The binder covers a patch of β-strands and loops on a bacterial cupin domain-containing protein, where aromatic side chains lie among polar and charged ones. It is an antibody Fv with heavy (HC) and light (LC) chains. All structures and binding outcomes here are computed, not measured.

Target: MNIFRLQQLTAEQAAGGRRYLEFLRASSLSAGLYVLPVSAIDTQQPHTEDEVYYVVQGRGMVQVASENRAIEPGTTIFVPARVAHRFHTITEELVLLVFFAPAEGSRAAS

Starting design: VH: QVQLVQSGAEVKKPGSSVKVSCKASGYTFTKYYINWVRQAPGQGLEWMGRVYPYDGNTDYAEKFKKRVTITADKSTSTAYMELSSLRSEDTAVYYCARAELKAYYFEYWGQGTLVTVSS VL: EIVLTQSPDFQSVTPKEKVTITCSANSAVFYVYWYQQKPDQSPKLWVHGAEPVLSGVPSRFSGSGSGTDFTLTINSLEAEDAATYYCHHNYLGIPTFGGGTKVEIK

Co-folded model of the target and the binder:
Amino acid sequence: MNIFRLQQLTAEQAAGGRRYLEFLRASSLSAGLYVLPVSAIDTQQPHTEDEVYYVVQGRGMVQVASENRAIEPGTTIFVPARVAHRFHTITEELVLLVFFAPAEGSRAAS
Amino acid sequence: QVQLVQSGAEVKKPGSSVKVSCKASGYTFTKYYINWVRQAPGQGLEWMGRVYPYDGNTDYAEKFKKRVTITADKSTSTAYMELSSLRSEDTAVYYCARAELKAYYFEYWGQGTLVTVSS
Amino acid sequence: EIVLTQSPDFQSVTPKEKVTITCSANSAVFYVYWYQQKPDQSPKLWVHGAEPVLSGVPSRFSGSGSGTDFTLTINSLEAEDAATYYCHHNYLGIPTFGGGTKVEIK
């Protein structure tokens, strides 16, 4: 049984010193914690996998392709593979769960 | 604090192989990529490949993929880069660098390992 | 493969003057990262994304641009800024580097 608690994930993410911490990886999916401080510039590139974000905490905007939407705790966002997206206009630190299907990076061009 | 410590300088003959180590500390080794980047004297940076230590998955630059093998040993928190069929143009400083998943920028670097190939 | 072309290869600049380094991609990337490297040292991540947000990097450094064309600017060059600067992308998880720009004090 794999149980992950947000408090422990947040502490591990902070100790690692950067924004993204993967905490689960299987062949069919992976999951991580993504933390963006107030006013952060989200510099992520499009990924080769489908993504689902869940907003645990914080407020801001998300752009997926040409569409922009405000986000708040409880928001779920689907981003298809290879689609550009970014979080922006972050007014409260974002704490996001991120799920990739299949696992992050597993379909990168070889 | 995050630290990447590489093995010492090596002198090799053409046609042989070299294996450089990169010992990680100060973070959870299985949660970040280890990348390998080389720099020939007076030249720029050249990405060789990476490993994800959790599952051993690798990605190699096309230029190197027939000659490079990158591995990770979870029990020692150590990544390795092995380059075979060495030539004089493989003389370079070889760096390991940590990248988080998703964004992939190289925030922590090893001190570099000089590999000299001479006949 | 995405190729990053840096310009110029080399600049010799009077102290306190502005330095501009360009990085051009042959197809769109969303962001580049800039690394500073001094002789006999490892590269250091210096500018994170199009605009500088990294702690410990002097405010005289800034990044800008999007799509295919990116710029690193040093507004007023200091002696300690003499180094080689590299741009880097990792679009779709595959990284490449620009050829580097060496900046010297005139």
């Amino acid at each position: 049984m794999n149980i992950f608690r947000l408090q422990q994930l947040t502490a591990e993410q902070a100790a690692g010193g950067r924004r993204y911490l993967e905490f689960l990886r299987a062949s069919s999916l992976s999951a991580g914690l993504y933390v963006l401080p107030v006013s952060a510039i989200d510099t992520q590139q499009p990924h080769t996998e489908d993504e689902v974000y869940y907003v645990v905490q914080g407020r801001g905007m998300v752009q997926v392709a040409s569409e922009n939407r405000a986000i708040e705790p409880g928001t779920t966002i689907f981003v298809p593979a290879r689609v550009a997206h970014r979080f922006h206009t972050i007014t409260e630190e974002l704490v996001l769960l991120v799920f990739f299907a299949p696992a992050e990076g597993s379909r990168a061009a070889s | 604090q995050v630290q990447l410590v590489q093995s010492g300088a090596e002198v090799k003959k053409p046609g042989s192989s070299v294996k450089v180590s990169c010992k990680a500390s100060g973070y959870t080794f299985t949660k970040y990529y280890i990348n390998w980047v080389r720099q020939a004297p007076g030249q720029g940076l050249e990405w060789m490949g990476r490993v994800y230590p959790y599952d051993g998955n690798t990605d190699y630059a096309e230029k190197f993929k027939k000659r490079v093998t990158i591995t990770a040993d979870k029990s020692t928190s150590t990544a390795y880069m092995e380059l075979s069929s060495l030539r004089s143009e493989d003389t370079a400083v070889y760096y390991c660098a940590r990248a988080e998943l998703k964004a992939y920028y190289f925030e922590y670097w090893g001190q570099g390992t000089l590999v000299t190939v001479s006949s | 493969e995405i190729v990053l072309t840096q310009s110029p290869d080399f600049q010799s600049v009077t102290p306190k003057e502005k330095v501009t380094i360009t990085c051009s991609a042959n197809s769109a990337v969303f962001y580049v990262y800039w690394y500073q490297q001094k002789p006999d040292q490892s590269p250091k991540l210096w500018v994170h994304g199009a605009e500088p947000v990294l702690s410990g990097v002097p405010s005289r450094f800034s990044g800008s641009g999007s799509g295919t064309d990116f710029t690193l600017t040093i507004n007023s060059l200091e002696a300690e800024d003499a180094a080689t600067y590299y741009c880097h992308h990792n679009y779709l998880g595959i990284p490449t580097f620009g050829g580097g720009t060496k900046v010297e004090i005139k």

Numbering is sequential along each chain, and residues without an HC or LC label belong to the target.

## Step 1: HC 31 and LC 31, 92, 94

Following HC Lys31 to Arg, LC Tyr31 to Phe, LC Leu92 to Ile and LC Ile94 to Trp, the binder is predicted to bind much more weakly. HC Arg31 gains a salt bridge to Glu12, but LC Phe31 loses the hydrogen bonds to Asp42 and Gln45. In CDR-L3, LC Ile92 gives up packing on Pro46 and Thr48, and LC Trp94 finds no stable partner. No single mutation can be blamed, and all are dropped.

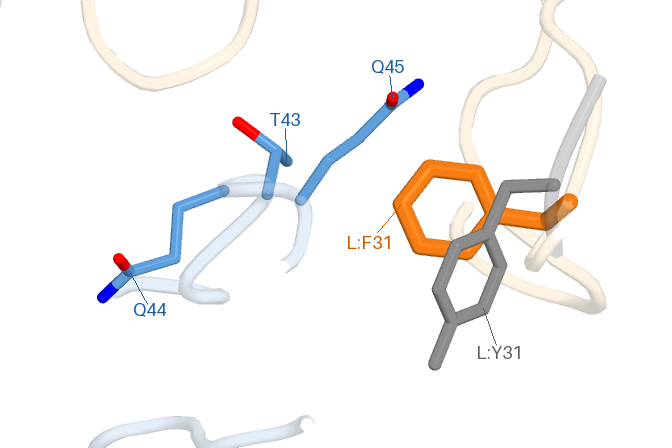
LC Tyr31 to Phe near Thr43, Gln44 and Gln45, with the old binder superposed on the new pose (old side chain gray, new orange, target blue). Throughout, dashed lines are the polar contacts of just the one model drawn; the text follows the consensus of the predictions, so the two can differ.

## Step 2: HC 50

If HC Arg50 to Glu is introduced in CDR-H2, the target is expected to find a far looser partner. The arginine only grazes Ala108, and the glutamate makes no lasting contact, so local contacts explain little. The charge reversal may be unfavorable near the acidic Glu104. The starting design remains the running best.

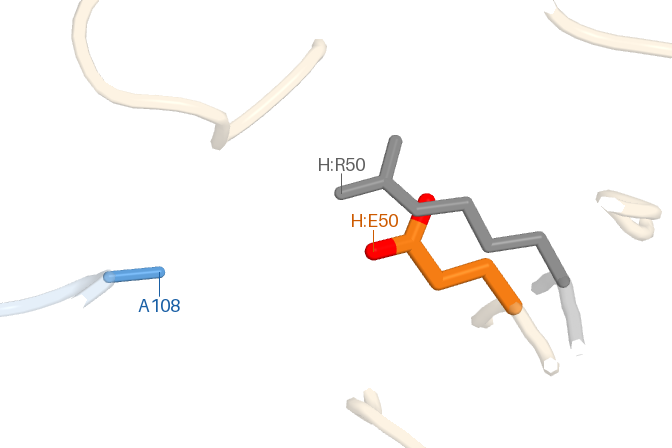
HC Arg50 to Glu near Ala108.

## Step 3: LC 92

LC Leu92 to Gly is a predicted improvement on the running best. The leucine packs on Pro46, Thr48 and Arg82, whereas glycine forms a backbone-to-backbone hydrogen bond with Pro46. Removing the side chain plausibly lets CDR-L3 settle against this target loop. HC Arg50 also gains a hydrogen bond to the Gly105 backbone. The mutation is carried forward.

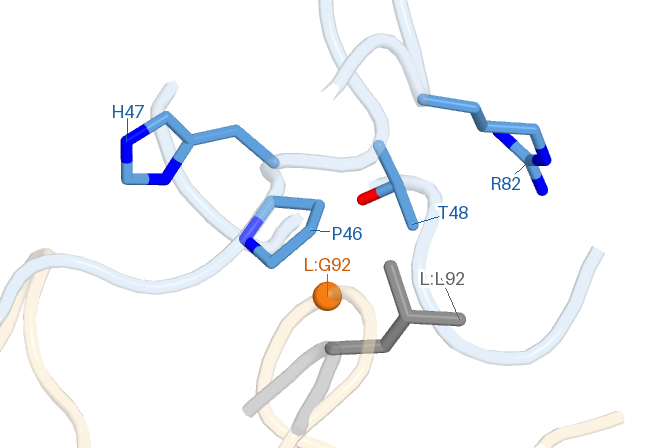
LC Leu92 to Gly beside Pro46, His47, Thr48 and Arg82.

## Step 4: HC 103

The HC Ala103 to Leu variant is modelled to associate less readily than the running best. This CDR-H3 alanine only brushes Thr43, Gln44 and Gln45, while leucine packs on Arg19, Tyr34 and Gln44. However, HC Tyr33 loses contacts with Glu104 and HC Arg50 with Gly105, suggesting that here the added bulk shifts the binder. Alanine stays.

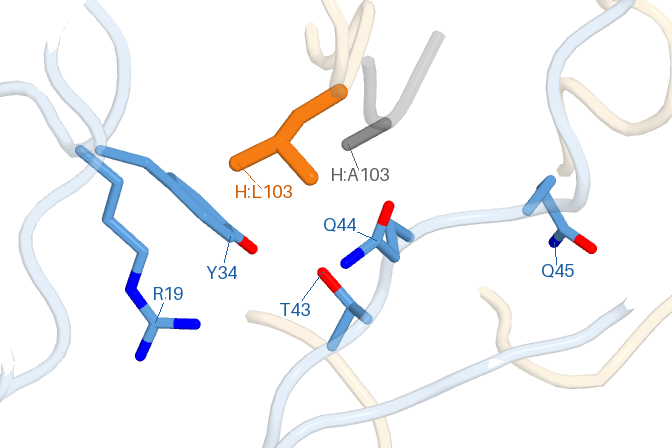
HC Ala103 to Leu among Arg19, Tyr34, Thr43, Gln44 and Gln45.

## Step 5: HC 102

The predicted effect of HC Lys102 to Asn is strongly detrimental. This CDR-H3 lysine packs among Tyr20, Tyr34, His47, Tyr53 and Phe100, hydrogen-bonds to Gln44, His47 and Tyr53, and forms a salt bridge with Glu51. Asparagine bonds to Tyr34 and His47, but is apparently too short to fill the pocket and has no charge to offer Glu51. Lysine is retained.

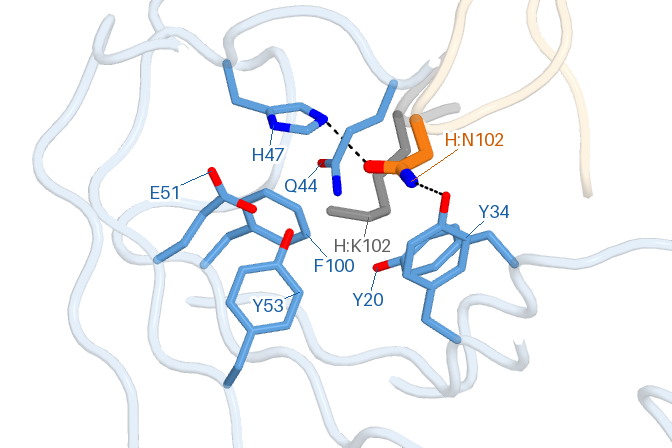
HC Lys102 to Asn among Tyr20, Tyr34, Gln44, His47, Glu51, Tyr53 and Phe100.

## Step 6: HC 54 and LC 33, 90, 92

The binder bearing HC Tyr54 to Gln, LC Tyr33 to Asn, LC Asn90 to Leu and LC Gly92 to Phe is predicted to engage far less tightly than the running best. HC Gln54 and LC Leu90 preserve packing on Arg25 and Gln45, respectively. LC Asn33 loses Thr43 and Gln45, and LC Phe92 replaces the backbone bond to Pro46 with leucine-like packing. Either change could contribute, and the set is discarded.

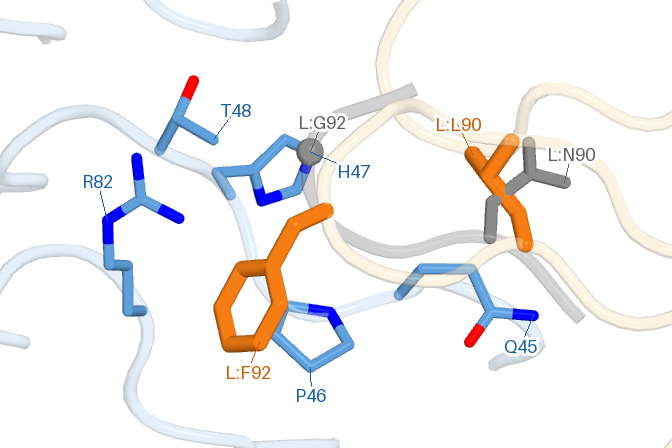
LC Gly92 to Phe and LC Asn90 to Leu beside Gln45, Pro46, His47, Thr48 and Arg82.

## Step 7: LC 31

Following LC Tyr31 to Leu in CDR-L1, predicted binding is about as strong as before. Leucine loses the tyrosine's packing on Asp42 but still rests on Thr43, so an aromatic ring seems unnecessary. The running best keeps tyrosine.

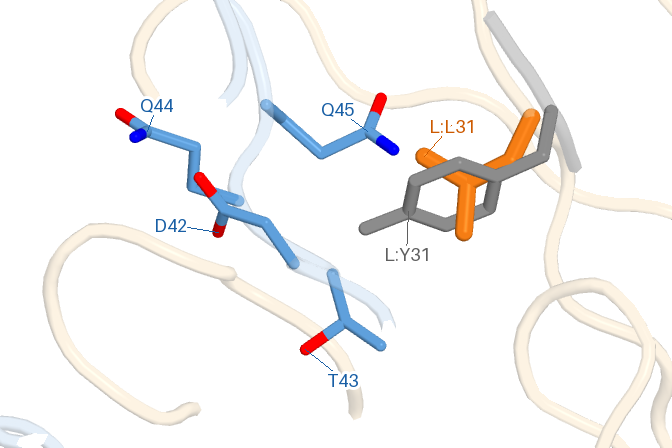
LC Tyr31 to Leu beside Asp42, Thr43, Gln44 and Gln45.

## Step 8: HC 104

If HC Tyr104 to Ile is engineered into CDR-H3, the modelled complex becomes much looser. The tyrosine packs on and hydrogen-bonds to both His47 and Glu104, while isoleucine holds neither. A long ring with a polar tip appears suited to bridging these two target loops, and tyrosine stays.

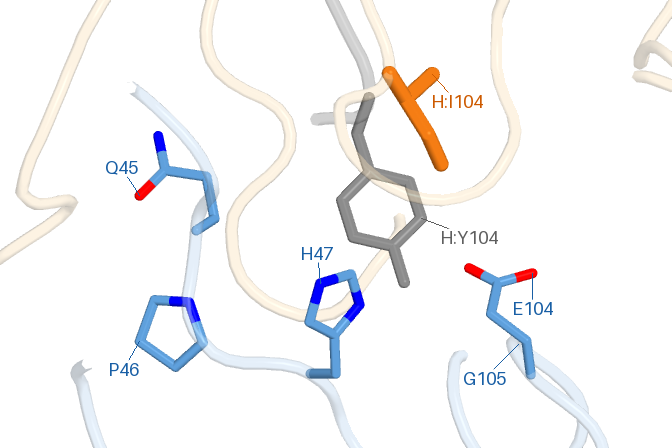
HC Tyr104 to Ile near Gln45, Pro46, His47, Glu104 and Gly105.

## Step 9: HC 103

HC Ala103 to Glu gives essentially no predicted change from the running best. Where alanine makes only glancing contact, glutamate forms a salt bridge with Arg19 and a hydrogen bond to Thr43. It also approaches Asp42, whose like charge may cancel these gains. It is not adopted.

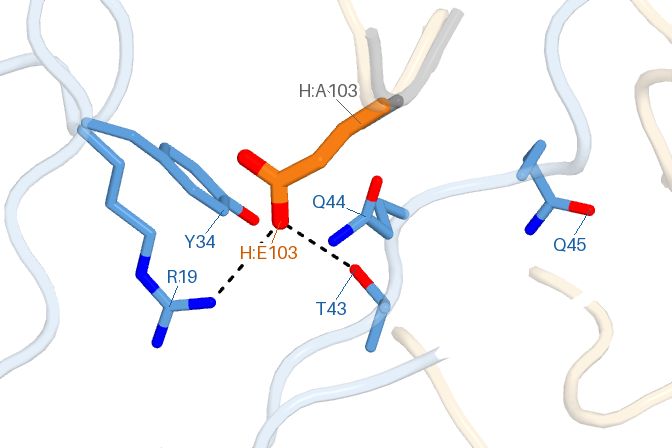
HC Ala103 to Glu among Arg19, Tyr34, Thr43, Gln44 and Gln45.

## Step 10: HC 32

The HC Tyr32 to Glu variant is expected to associate about as readily as the running best. This CDR-H1 position trades a hydrogen bond to Arg18 for a salt bridge and still packs against it. The two pairings seem comparable, and tyrosine remains.

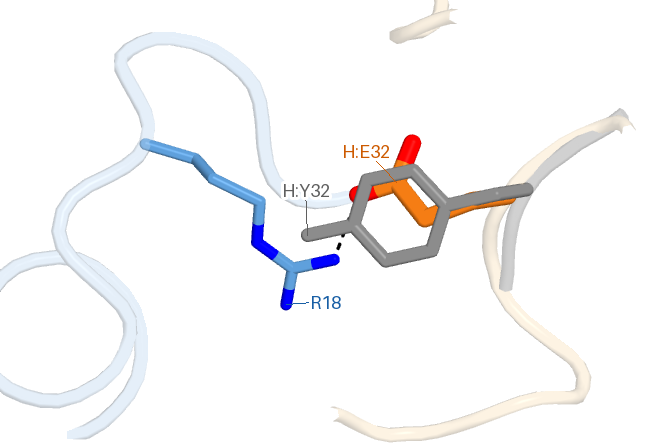
HC Tyr32 to Glu beside Arg18.

## Step 11: HC 104 and LC 30, 33, 91

The combined effect of HC Tyr104 to Lys, LC Phe30 to Trp, LC Tyr33 to Asp and LC Tyr91 to Glu is predicted to be detrimental. HC Lys104 forms a salt bridge with Glu104 but loses His47. LC Trp30 keeps only Ala84, LC Asp33 falls out of contact, and LC Glu91 retains Pro46 but not Arg82. The lost aromatic packing probably outweighs the new charge pair, and none is kept.

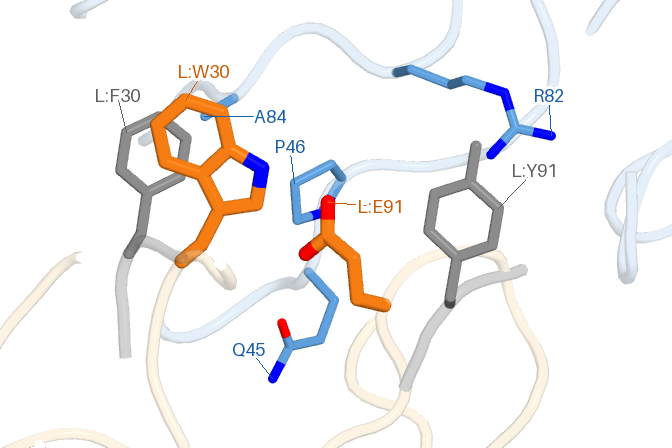
LC Phe30 to Trp and LC Tyr91 to Glu near Gln45, Pro46, Arg82 and Ala84, with the old binder superposed on the new pose.

## Step 12: LC 30

The binder bearing LC Phe30 to Gly is predicted to engage less tightly than the running best. This CDR-L1 ring lies on Gln63, Ala84, His85 and Arg86, whereas glycine merely skims Gln45 and Pro46. Uncovering that patch is the likely cost, so phenylalanine stays.

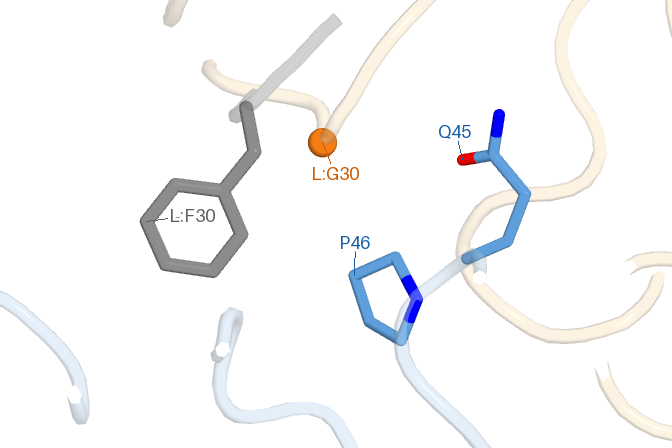
LC Phe30 to Gly near Gln45 and Pro46, with the old binder superposed on the new pose.

## Step 13: HC 52, 105 and LC 29, 50

Following HC Tyr52 to Leu, HC Tyr105 to Phe, LC Val29 to Leu and LC Ala50 to Gly, the binder is predicted to bind more strongly. HC Leu52 loses a hydrogen bond to Glu22 but still packs on Arg25. HC 105 and LC 29 have no stable target contact before or after. In CDR-L2, LC Gly50 edges up to Arg19 and LC Glu51 now packs on it, perhaps because the loop has more room. Credit cannot be assigned individually, and all four are carried forward.

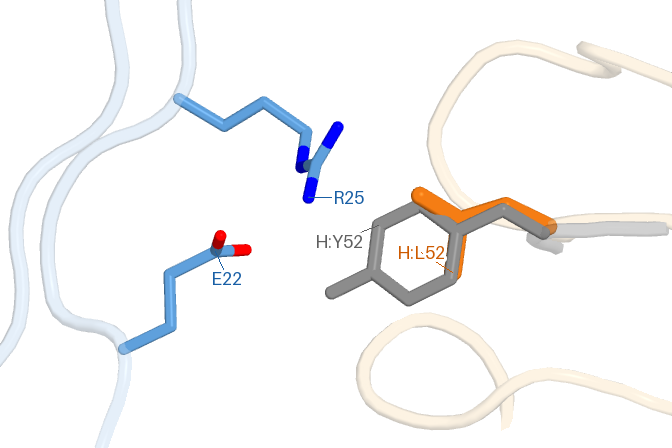
HC Tyr52 to Leu beside Glu22 and Arg25.

## Step 14: HC 33

If HC Tyr33 to Phe is introduced in CDR-H1, the target is expected to find a largely unchanged partner. Without the hydroxyl, the hydrogen bonds to Glu104 disappear and the ring packs on Gly105. Those bonds therefore seem replaceable, although the running best keeps tyrosine.

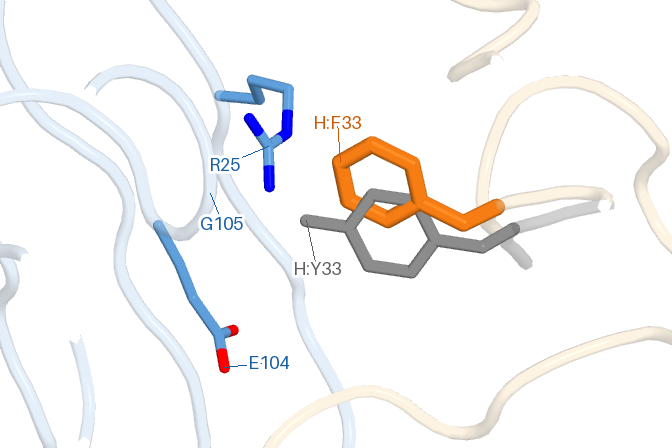
HC Tyr33 to Phe near Arg25, Glu104 and Gly105.

## Step 15: HC 103

HC Ala103 to Leu, now on the background from step 13, is a predicted improvement on the running best. Alanine only grazes Gln45, while leucine packs on Tyr34 and Gln44. Unlike in step 4, it does not press on Arg19, and the contacts with Glu104 and Gly105 survive. The intervening mutations may let the binder accommodate its bulk. Leucine is carried forward.

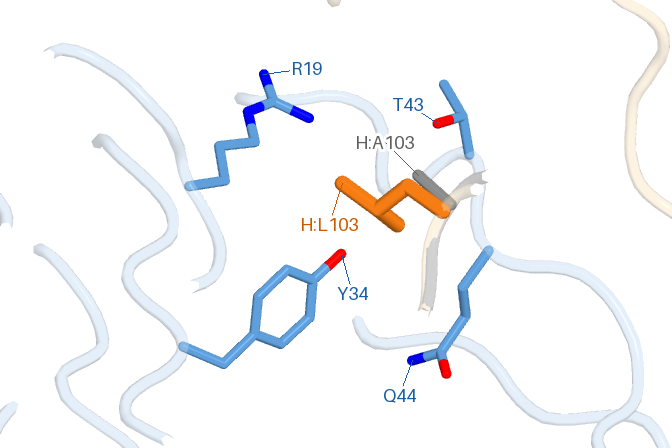
HC Ala103 to Leu among Arg19, Tyr34, Thr43 and Gln44.

## Step 16: HC 50

The HC Arg50 to Phe variant is modelled to associate less readily than the running best. Phenylalanine packs on Ala108 but cannot make the arginine's hydrogen bond to the Gly105 backbone, although HC Asn57 picks up a bond there. Together with step 2, this suggests a preference for a long, positive side chain. Arginine stays.

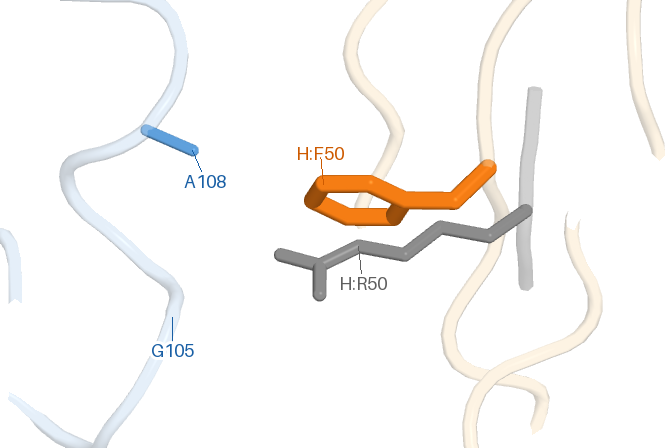
HC Arg50 to Phe beside Gly105 and Ala108.

## The final design and the target's preferences

The overall best is the design from step 15, predicted to bind far better than the start, with a confidently modelled interface. It carries HC Tyr52 to Leu, HC Ala103 to Leu, HC Tyr105 to Phe, LC Val29 to Leu, LC Ala50 to Gly and LC Leu92 to Gly.

Final design: VH: QVQLVQSGAEVKKPGSSVKVSCKASGYTFTKYYINWVRQAPGQGLEWMGRVLPYDGNTDYAEKFKKRVTITADKSTSTAYMELSSLRSEDTAVYYCARAELKLYFFEYWGQGTLVTVSS VL: EIVLTQSPDFQSVTPKEKVTITCSANSALFYVYWYQQKPDQSPKLWVHGGEPVLSGVPSRFSGSGSGTDFTLTINSLEAEDAATYYCHHNYGGIPTFGGGTKVEIK

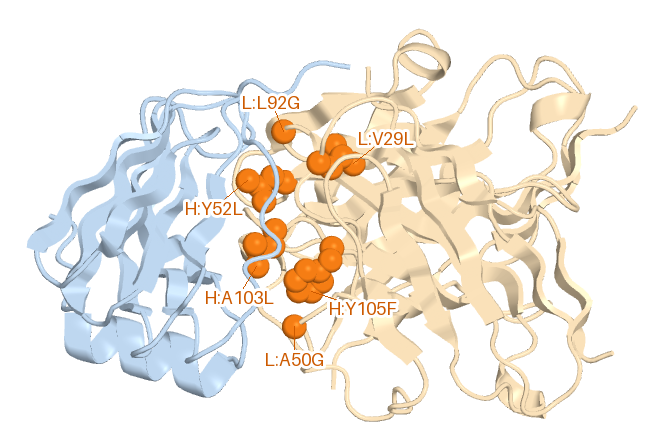
The final complex, with the target pale blue, the binder pale orange and side chains that differ from the start as orange spheres.

The predictions favor an interface built around CDR-H3, with lysine at HC 102 reaching through the aromatic pocket to Glu51 and tyrosine at HC 104 bridging His47 and Glu104. Around these they favor arginine at HC 50, phenylalanine at LC 30 over Ala84 and its neighbors, and glycine at LC 92 for backbone contact with Pro46. Leucine at HC 103 helps only in a suitable background.

HC 32, HC 33 and LC 31 tolerate the single substitutions tried, and new salt bridges to Arg18 or Arg19 bring no predicted gain in the single mutants that add them at HC 32 and HC 103. The changes to avoid are shortening HC Lys102, removing the rings at HC 104 or LC 30, replacing HC Arg50 with an acidic or aromatic residue, and restoring bulk at LC 92.